# Single-residue changes in a nanobody against a DUF5615 domain-containing protein

Target, a bacterial DUF5615 domain-containing protein: MQLLFDHNLSHCLMKTLADTYPSSNHLYLMKLDQVSDNIVWEIAKKQNYIIVTKDSDFNELLMIRGFPPKVIWIRSGNCSTKTIETLLRKNYEVIRSFAKDKSIGLLALC

Starting nanobody, numbered sequentially along the chain: QVQLVESGGGLVQAGGSLRLSCAASGSISGIKEMGWYRQAPGKQRELVAAITSAGLIAYADSVKGRFTLSRDNAKNTVYLQMNSLKPEDTAVYYCNVRIRFSYWGQGTQVTVSS

Co-folded model of the target and the binder:
Amino acid sequence: MQLLFDHNLSHCLMKTLADTYPSSNHLYLMKLDQVSDNIVWEIAKKQNYIIVTKDSDFNELLMIRGFPPKVIWIRSGNCSTKTIETLLRKNYEVIRSFAKDKSIGLLALC
Amino acid sequence: QVQLVESGGGLVQAGGSLRLSCAASGSISGIKEMGWYRQAPGKQRELVAAITSAGLIAYADSVKGRFTLSRDNAKNTVYLQMNSLKPEDTAVYYCNVRIRFSYWGQGTQVTVSS
Repeated sequence: MQLLFDHNLSHCLMKTLADTYPSSNHLYLMKLDQVSDNIVWEIAKKQNYIIVTKDSDFNELLMIRGFPPKVIWIRSGNCSTKTIETLLRKNYEVIRSFAKDKSIGLLALC
Repeated sequence: QVQLVESGGGLVQAGGSLRLSCAASGSISGIKEMGWYRQAPGKQRELVAAITSAGLIAYADSVKGRFTLSRDNAKNTVYLQMNSLKPEDTAVYYCNVRIRFSYWGQGTQVTVSS
């Protein structure tokens, strides 16, 4: 499974989570951080990414278009990058099961 | 400040082809994406195809394999080659250029008759 971190998440997460999520990327590194969410959606679909975001904007696209791509929605509010790193590590098995599930496209993490 | 010149729309029989063009000029430093959206009567505007500054191209599923987006960087122009047109492709097609904000063309009508 491959995670794609939204603009509002630190791209340092790729380095700090490389042991757990080695195929992950970030919108900034792909030069997608200033393109429309519509384009991000289609590229994530084509390249088999799971989008990780703090915003609800991708939830709307999911409701309209369905998955793929799937969305992990981090609902922690204003939290540190280290808190987000810990959250993703703690929930590795839940995220792995979510990625394989054929009927669920949204995972909310708190 | 940004001017978009669209051309190439019209009426065509099902199975036919059209080529749309959109030339951007004015304050166009730092374009992040260029492409095409479409809007059929009573429907929301939807992405058709767009190209990013890094050269990544996105297509809507409904047009993949039939439409080809290309870009002439020297002219800041994108072209949409539309092959195997179907009546459901009937819409107003809008050029979109994103810099800091999105800029939209006036729209060009594409009508595909059965």

All structures and effects on binding described here were computed, and none was measured.

Mutant 1. L56Y, in CDR2, left predicted affinity about the same. The leucine had packed against I43 in a target helix, and the tyrosine kept that contact while also reaching target M30 and L32. There was evidently room for an aromatic ring, but the wider contact brought no clear benefit, and the parent sequence was kept.

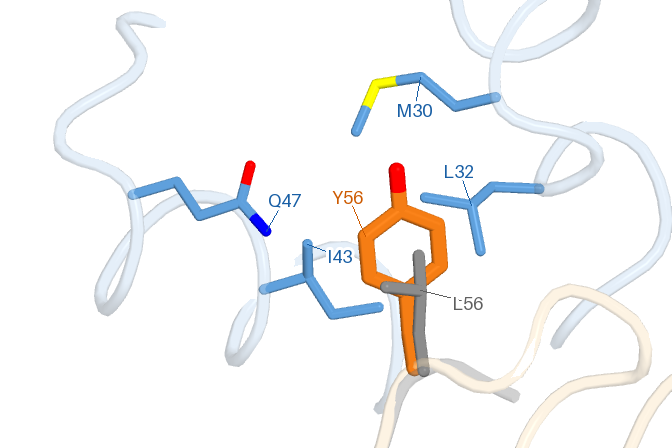
L56Y beside target M30, L32, I43 and Q47, with the old side chain in gray, the new one in orange and target residues in blue. Dashes in these pictures mark polar contacts in a single prediction; the text counts only contacts that most of the models share.

Mutant 2. Y59E, also in CDR2, raised predicted affinity. Tyrosine and glutamate alike only grazed target E42, so the position's own contacts did not explain the gain. Elsewhere, binder K32 formed a hydrogen bond to target Q34, and binder L47 came to rest on target I39 while binder E33 lost its packing there. This mutant became the parent sequence.

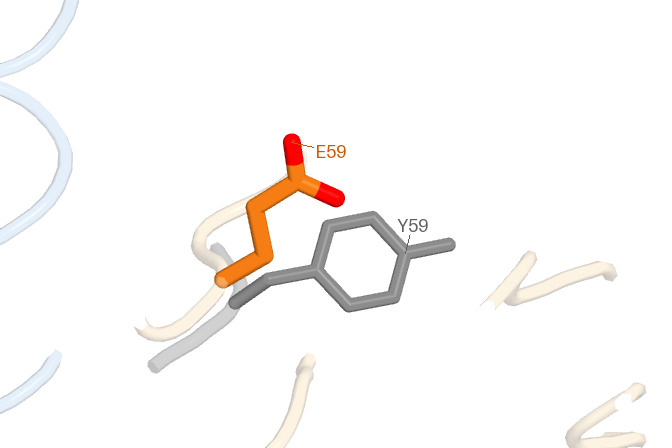
Y59E, with no target residue near enough to be drawn.

Mutant 3. With A54V in CDR2, predicted affinity was essentially unchanged. Valine lay against K31 in a target loop, just as alanine had, and binder E33 regained its contact with target I39. The extra methyl groups found no new partner, and the change was not kept.

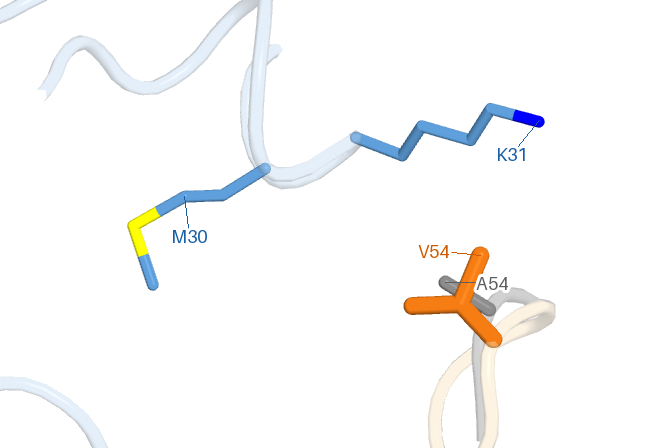
A54V with target M30 and K31.

Mutant 4. R98S, in CDR3, gave lower predicted affinity. The arginine had hydrogen-bonded to the backbone of target Q34 and packed against V35 in the same loop. With serine, the complex could not be modelled with confidence, so no new contacts could be assigned. Serine was probably too short to stand in for arginine, and the parent sequence retained R98.

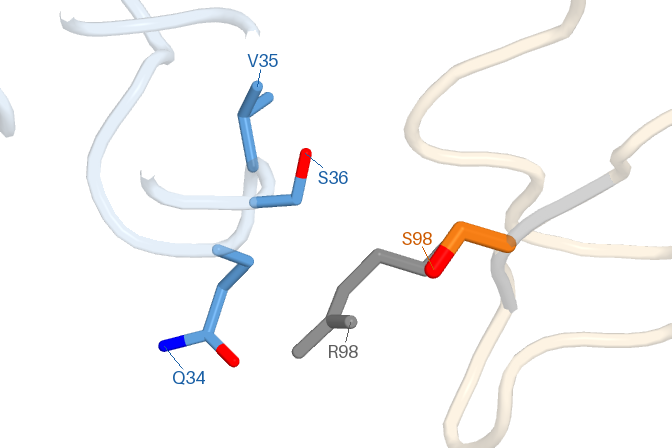
R98S with target Q34, V35 and S36.

Mutant 5. A54Y made no appreciable difference to predicted affinity. Like alanine and valine, the tyrosine packed only on target K31, and the contact between binder E33 and target I39 reappeared. Position 54 seemed to tolerate bulk without profiting from it, so alanine stayed.

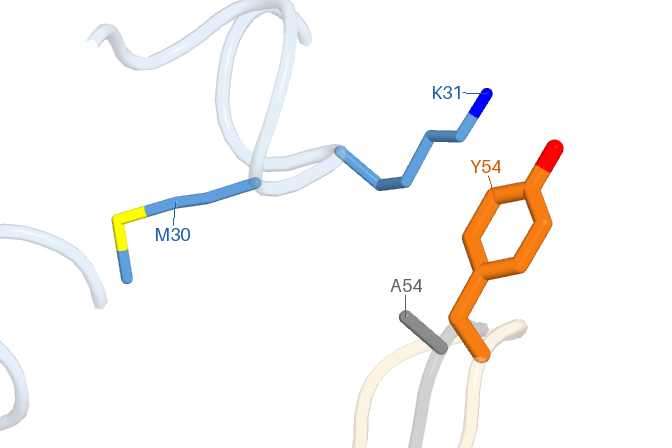
A54Y with target M30 and K31.

Mutant 6. Predicted affinity was higher with I57D in CDR2. The isoleucine had engaged target K46 through a backbone hydrogen bond, and aspartate kept that bond while adding a salt bridge to the same lysine. Binder E59 now paired with K46 as well, and binder A58 shifted its packing from target I39 to E42 and I43. Two carboxylates around one positive charge plausibly secured CDR2 against this helix. The change was carried forward.

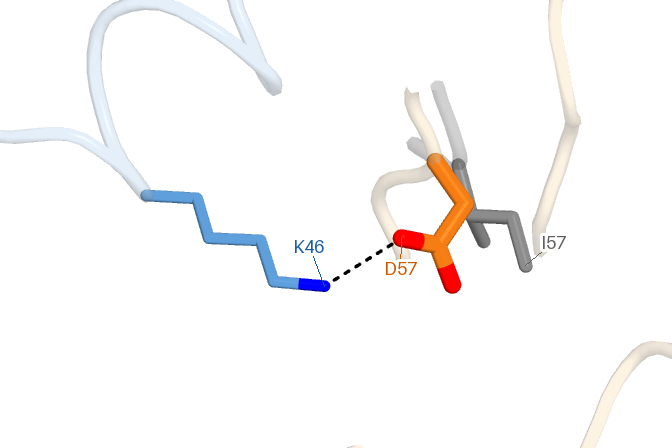
I57D with target K46.

Mutant 7. L56E made predicted affinity much lower. In the parent sequence as it now stood, the leucine rested on target M30 and L32, whereas the mutant yielded no reliable model of the complex. A carboxylate pressed against such nonpolar side chains would give up its water with no opposite charge in return, which may explain the loss. Leucine was retained.

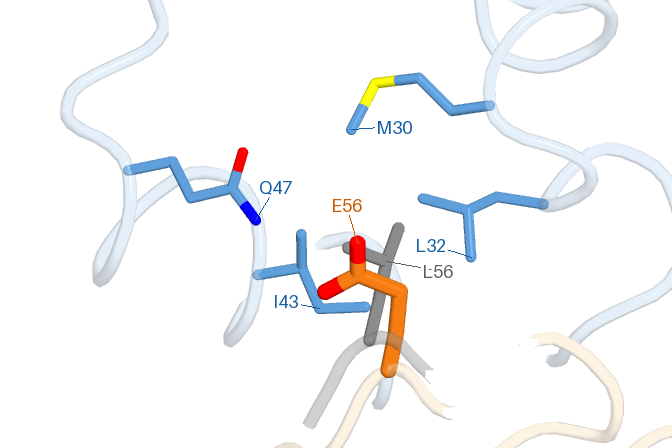
L56E with target M30, L32, I43 and Q47.

Mutant 8. E59Y, which restored the original residue, lowered predicted affinity. The glutamate's salt bridge to target K46 gave way to a glancing contact between tyrosine and target E42. Binder Y37 gained a hydrogen bond to target S36, but CDR2 loosened: D57 lost its backbone bond to target K46, L56 left target M30, and A58 left target I43. E59 appeared to help seat its neighbours, and it remained in the parent sequence.

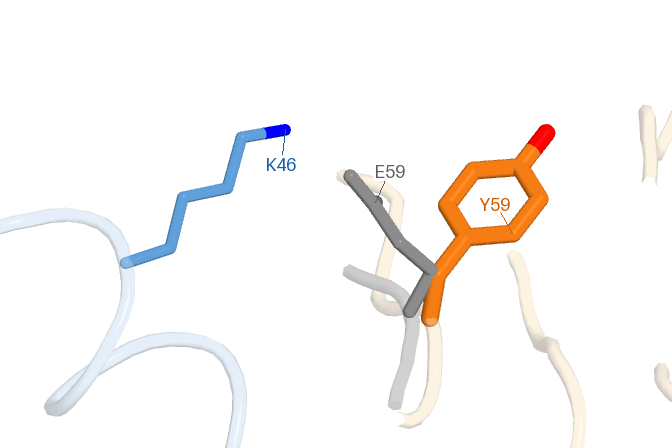
E59Y with target K46.

Mutant 9. L56W brought higher predicted affinity. Tryptophan preserved the leucine's packing on target M30 and L32, extended it to I43 and Q47, and hydrogen-bonded to the backbone of M30. Binder E33 also regained target I39, while binder L47 lost target N38 and binder D61 was no longer close to the like-charged target E42. The indole offered a broad nonpolar face together with an NH donor, a combination that probably suited this patch better than leucine or tyrosine had. W56 joined the parent sequence.

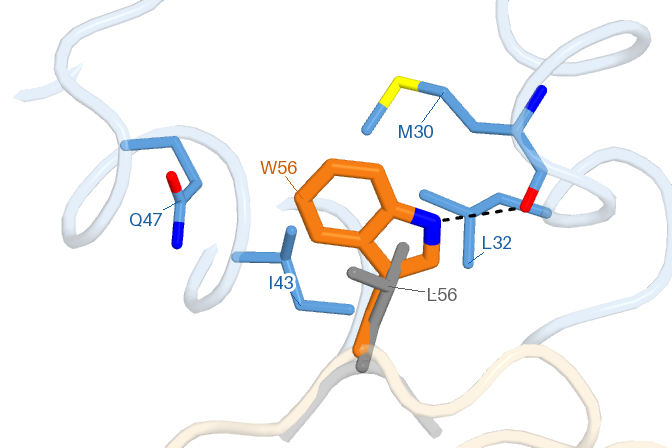
L56W with target M30, L32, I43 and Q47.

Mutant 10. For A54G, predicted affinity was higher. Alanine had packed on target K31, but glycine only brushed M30 and K31, so the contacts did not account for the result. Simple crowding was unlikely, since valine and tyrosine had been tolerated. Glycine can adopt backbone angles that are costly for other residues, and it may have eased the turn in CDR2. The change was kept.

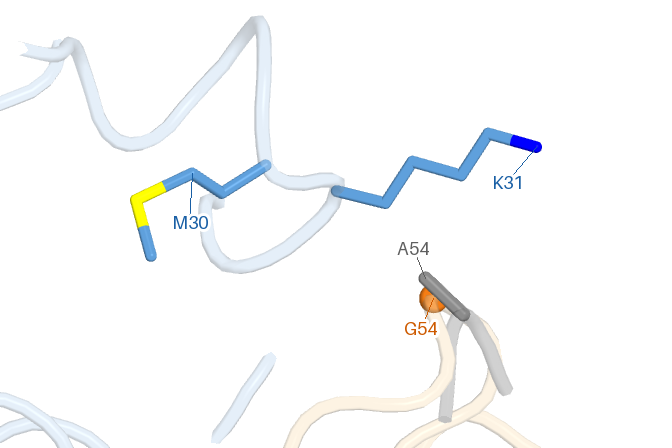
A54G with target M30 and K31.

Mutant 11. E33S, in CDR1, led to lower predicted affinity. The glutamate had hydrogen-bonded to both the backbone and the side chain of target S36 and packed on I39. Serine made neither bond and had only faint contact with target V35 and I39. Binder Y37 picked up a bond to S36, but binder E59 lost its salt bridge to target K46, and binder D61 again lay near target E42. A short polar side chain apparently could not replace the carboxylate, and the change was dropped.

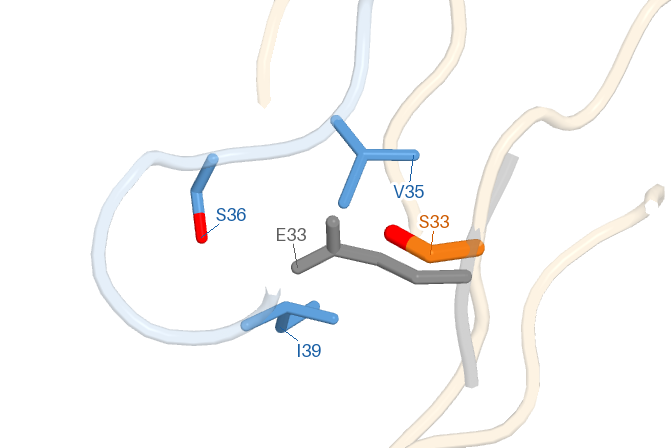
E33S with target V35, S36 and I39.

Mutant 12. Predicted affinity was far lower with E33L. Leucine packed on target V35 and I39 but had no means of making the glutamate's hydrogen bonds to S36. Packing was also lost between binder K32 and target Q34, binder A50 and target I39, and binder T52 and target V35. Despite its nonpolar neighbours, position 33 seemed to need a hydrogen-bond acceptor, and the parent sequence kept E33.

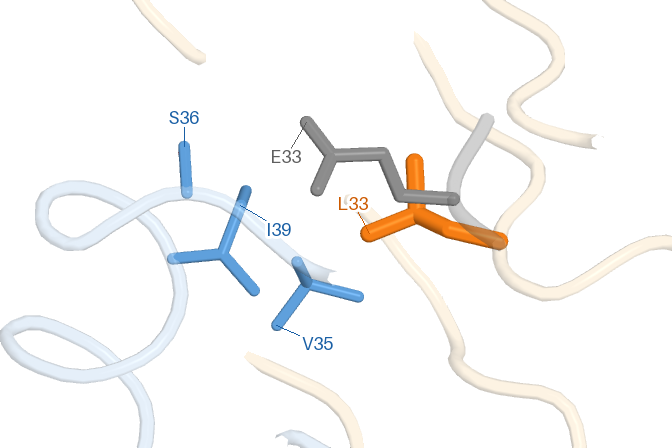
E33L with target V35, S36 and I39.

Mutant 13. S29D, in CDR1, left predicted affinity much as it had been. Neither serine nor aspartate made a lasting contact with the target, so the added charge had no evident partner to attract or repel. The change was not adopted.

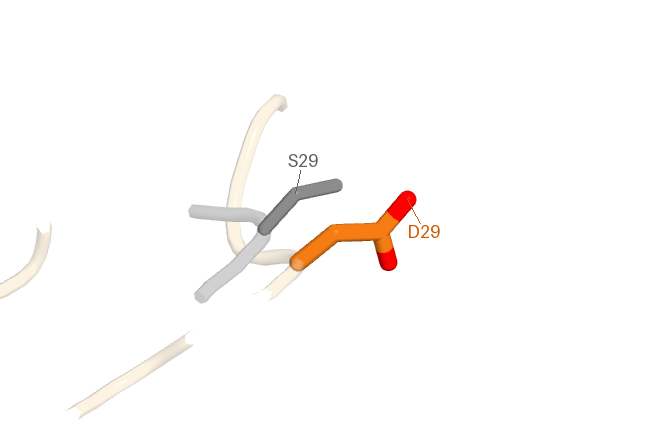
S29D, with no target residue within drawing range.

Mutant 14. A58S, in CDR2, resulted in much lower predicted affinity. Serine packed on target E42 and I43 as alanine had, so the contacts alone did not explain the drop. One possibility was that the added hydroxyl was shut away from water against the helix without gaining a hydrogen bond. Alanine stayed in the parent sequence.

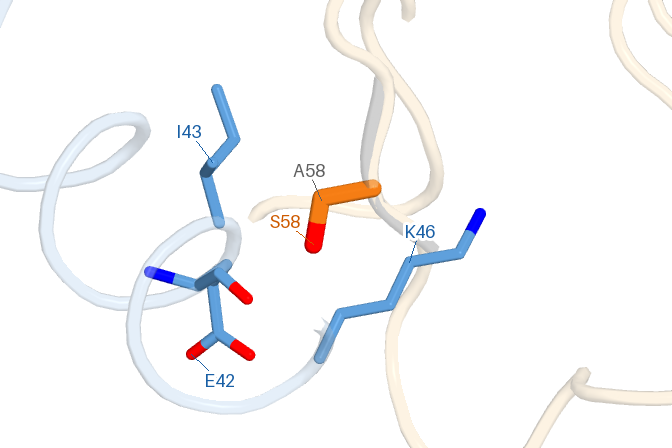
A58S with target E42, I43 and K46.

Mutant 15. D57Y lowered predicted affinity. The aspartate's salt bridge to target K46 disappeared, and the tyrosine merely skimmed I43 and K46. Binder A58 slipped from target E42 and I43 to I39, binder L47 lost E42, and binder D61 drew near that like charge. New packing of binder E33 on target V35 apparently did not compensate, and the mutant was set aside.

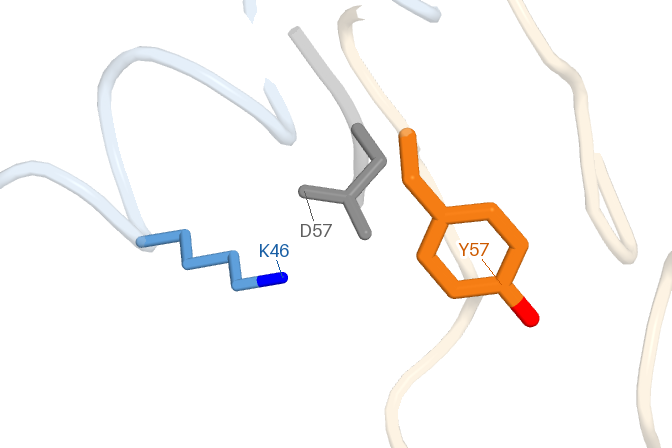
D57Y with target K46.

Mutant 16. With E33V, predicted affinity was again far lower. Valine, like leucine, packed on target V35 and I39 at the expense of the hydrogen bonds to S36. Binder L47 lost target I39, binder T52 lost target V35, and binder W56 lost its bond to the target M30 backbone. Both nonpolar replacements had fared worse than serine, perhaps because they covered the polar groups of S36 without satisfying them. Glutamate was retained.

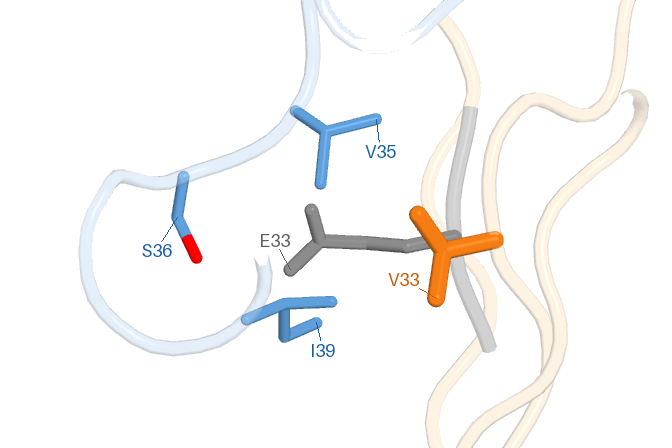
E33V with target V35, S36 and I39.

Mutant 17. D57E preserved the charge, and its predicted affinity was lower. Glutamate made only marginal contact with target I43 and K46, without the aspartate's salt bridge. Binder E59 lost its own bridge to K46, binder A58 left target I43, and binder D61 approached target E42. One extra methylene apparently put the carboxylate in the wrong place, and the parent sequence kept D57.

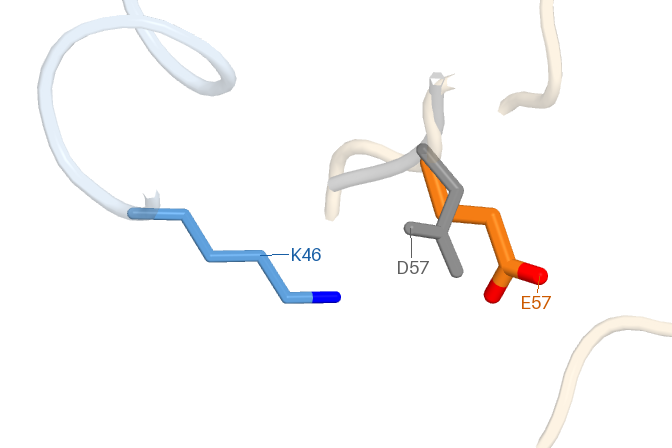
D57E with target K46.

Mutant 18. D57I, a return to the starting residue, gave much lower predicted affinity. Isoleucine could not form the salt bridge and scarcely met target I43 and K46. Binder A58 traded target E42 for I39, binder D61 lay close to E42, and binder R98 gained packing on target V35. Every replacement of D57 had broken its pairing with K46, the likeliest common cause of the losses, and this change too was rejected.

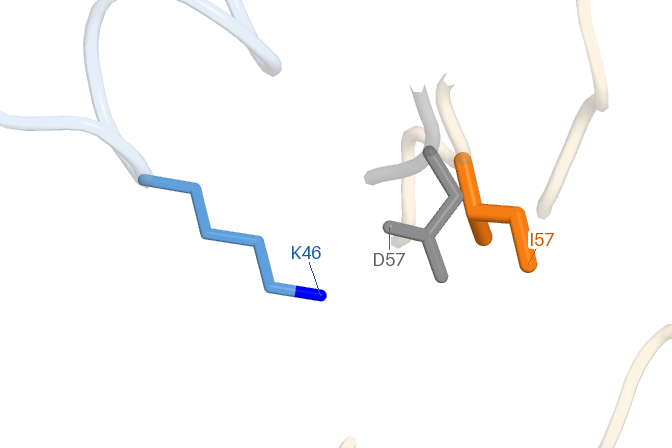
D57I with target K46.

The best design was mutant 10, which carried A54G, L56W, I57D and Y59E, all in CDR2. Its complex was modelled with confidence, and its predicted affinity was far higher than that of the starting nanobody.

Final sequence: QVQLVESGGGLVQAGGSLRLSCAASGSISGIKEMGWYRQAPGKQRELVAAITSGGWDAEADSVKGRFTLSRDNAKNTVYLQMNSLKPEDTAVYYCNVRIRFSYWGQGTQVTVSS

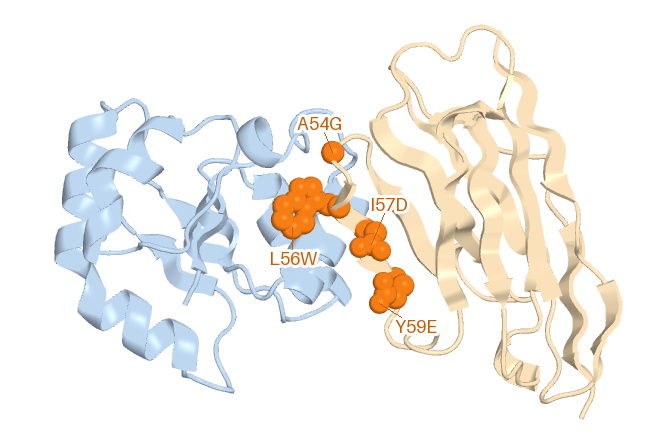
The whole final complex, with the target in pale blue, the binder in pale orange and the side chains that differ from the start as orange spheres.

Against the target's helical face, the predictions favored a large aromatic residue with a hydrogen-bond donor at binder position 56, where tryptophan covered target M30, L32, I43 and Q47. They favored acids at binder positions 57 and 59, both paired with target K46, and specifically the shorter aspartate at 57. Between these they preferred the small, nonpolar A58, lying on target E42 and I43. Along the neighbouring target loop, they favored binder E33 for its hydrogen bonds to S36 and binder R98 for its reach to the Q34 backbone. Glycine was preferred at binder position 54, for reasons the contacts left open.

Binder K32, Y37, L47, A50, T52 and D61 also touched the target in the final model, but they were never varied, so their importance was untested. The changes to avoid, according to the predictions, were an acid at 56, a hydroxyl at 58, serine at 98, a short or nonpolar residue at 33, and any replacement at 57 or 59 that gave up the pairing with target K46.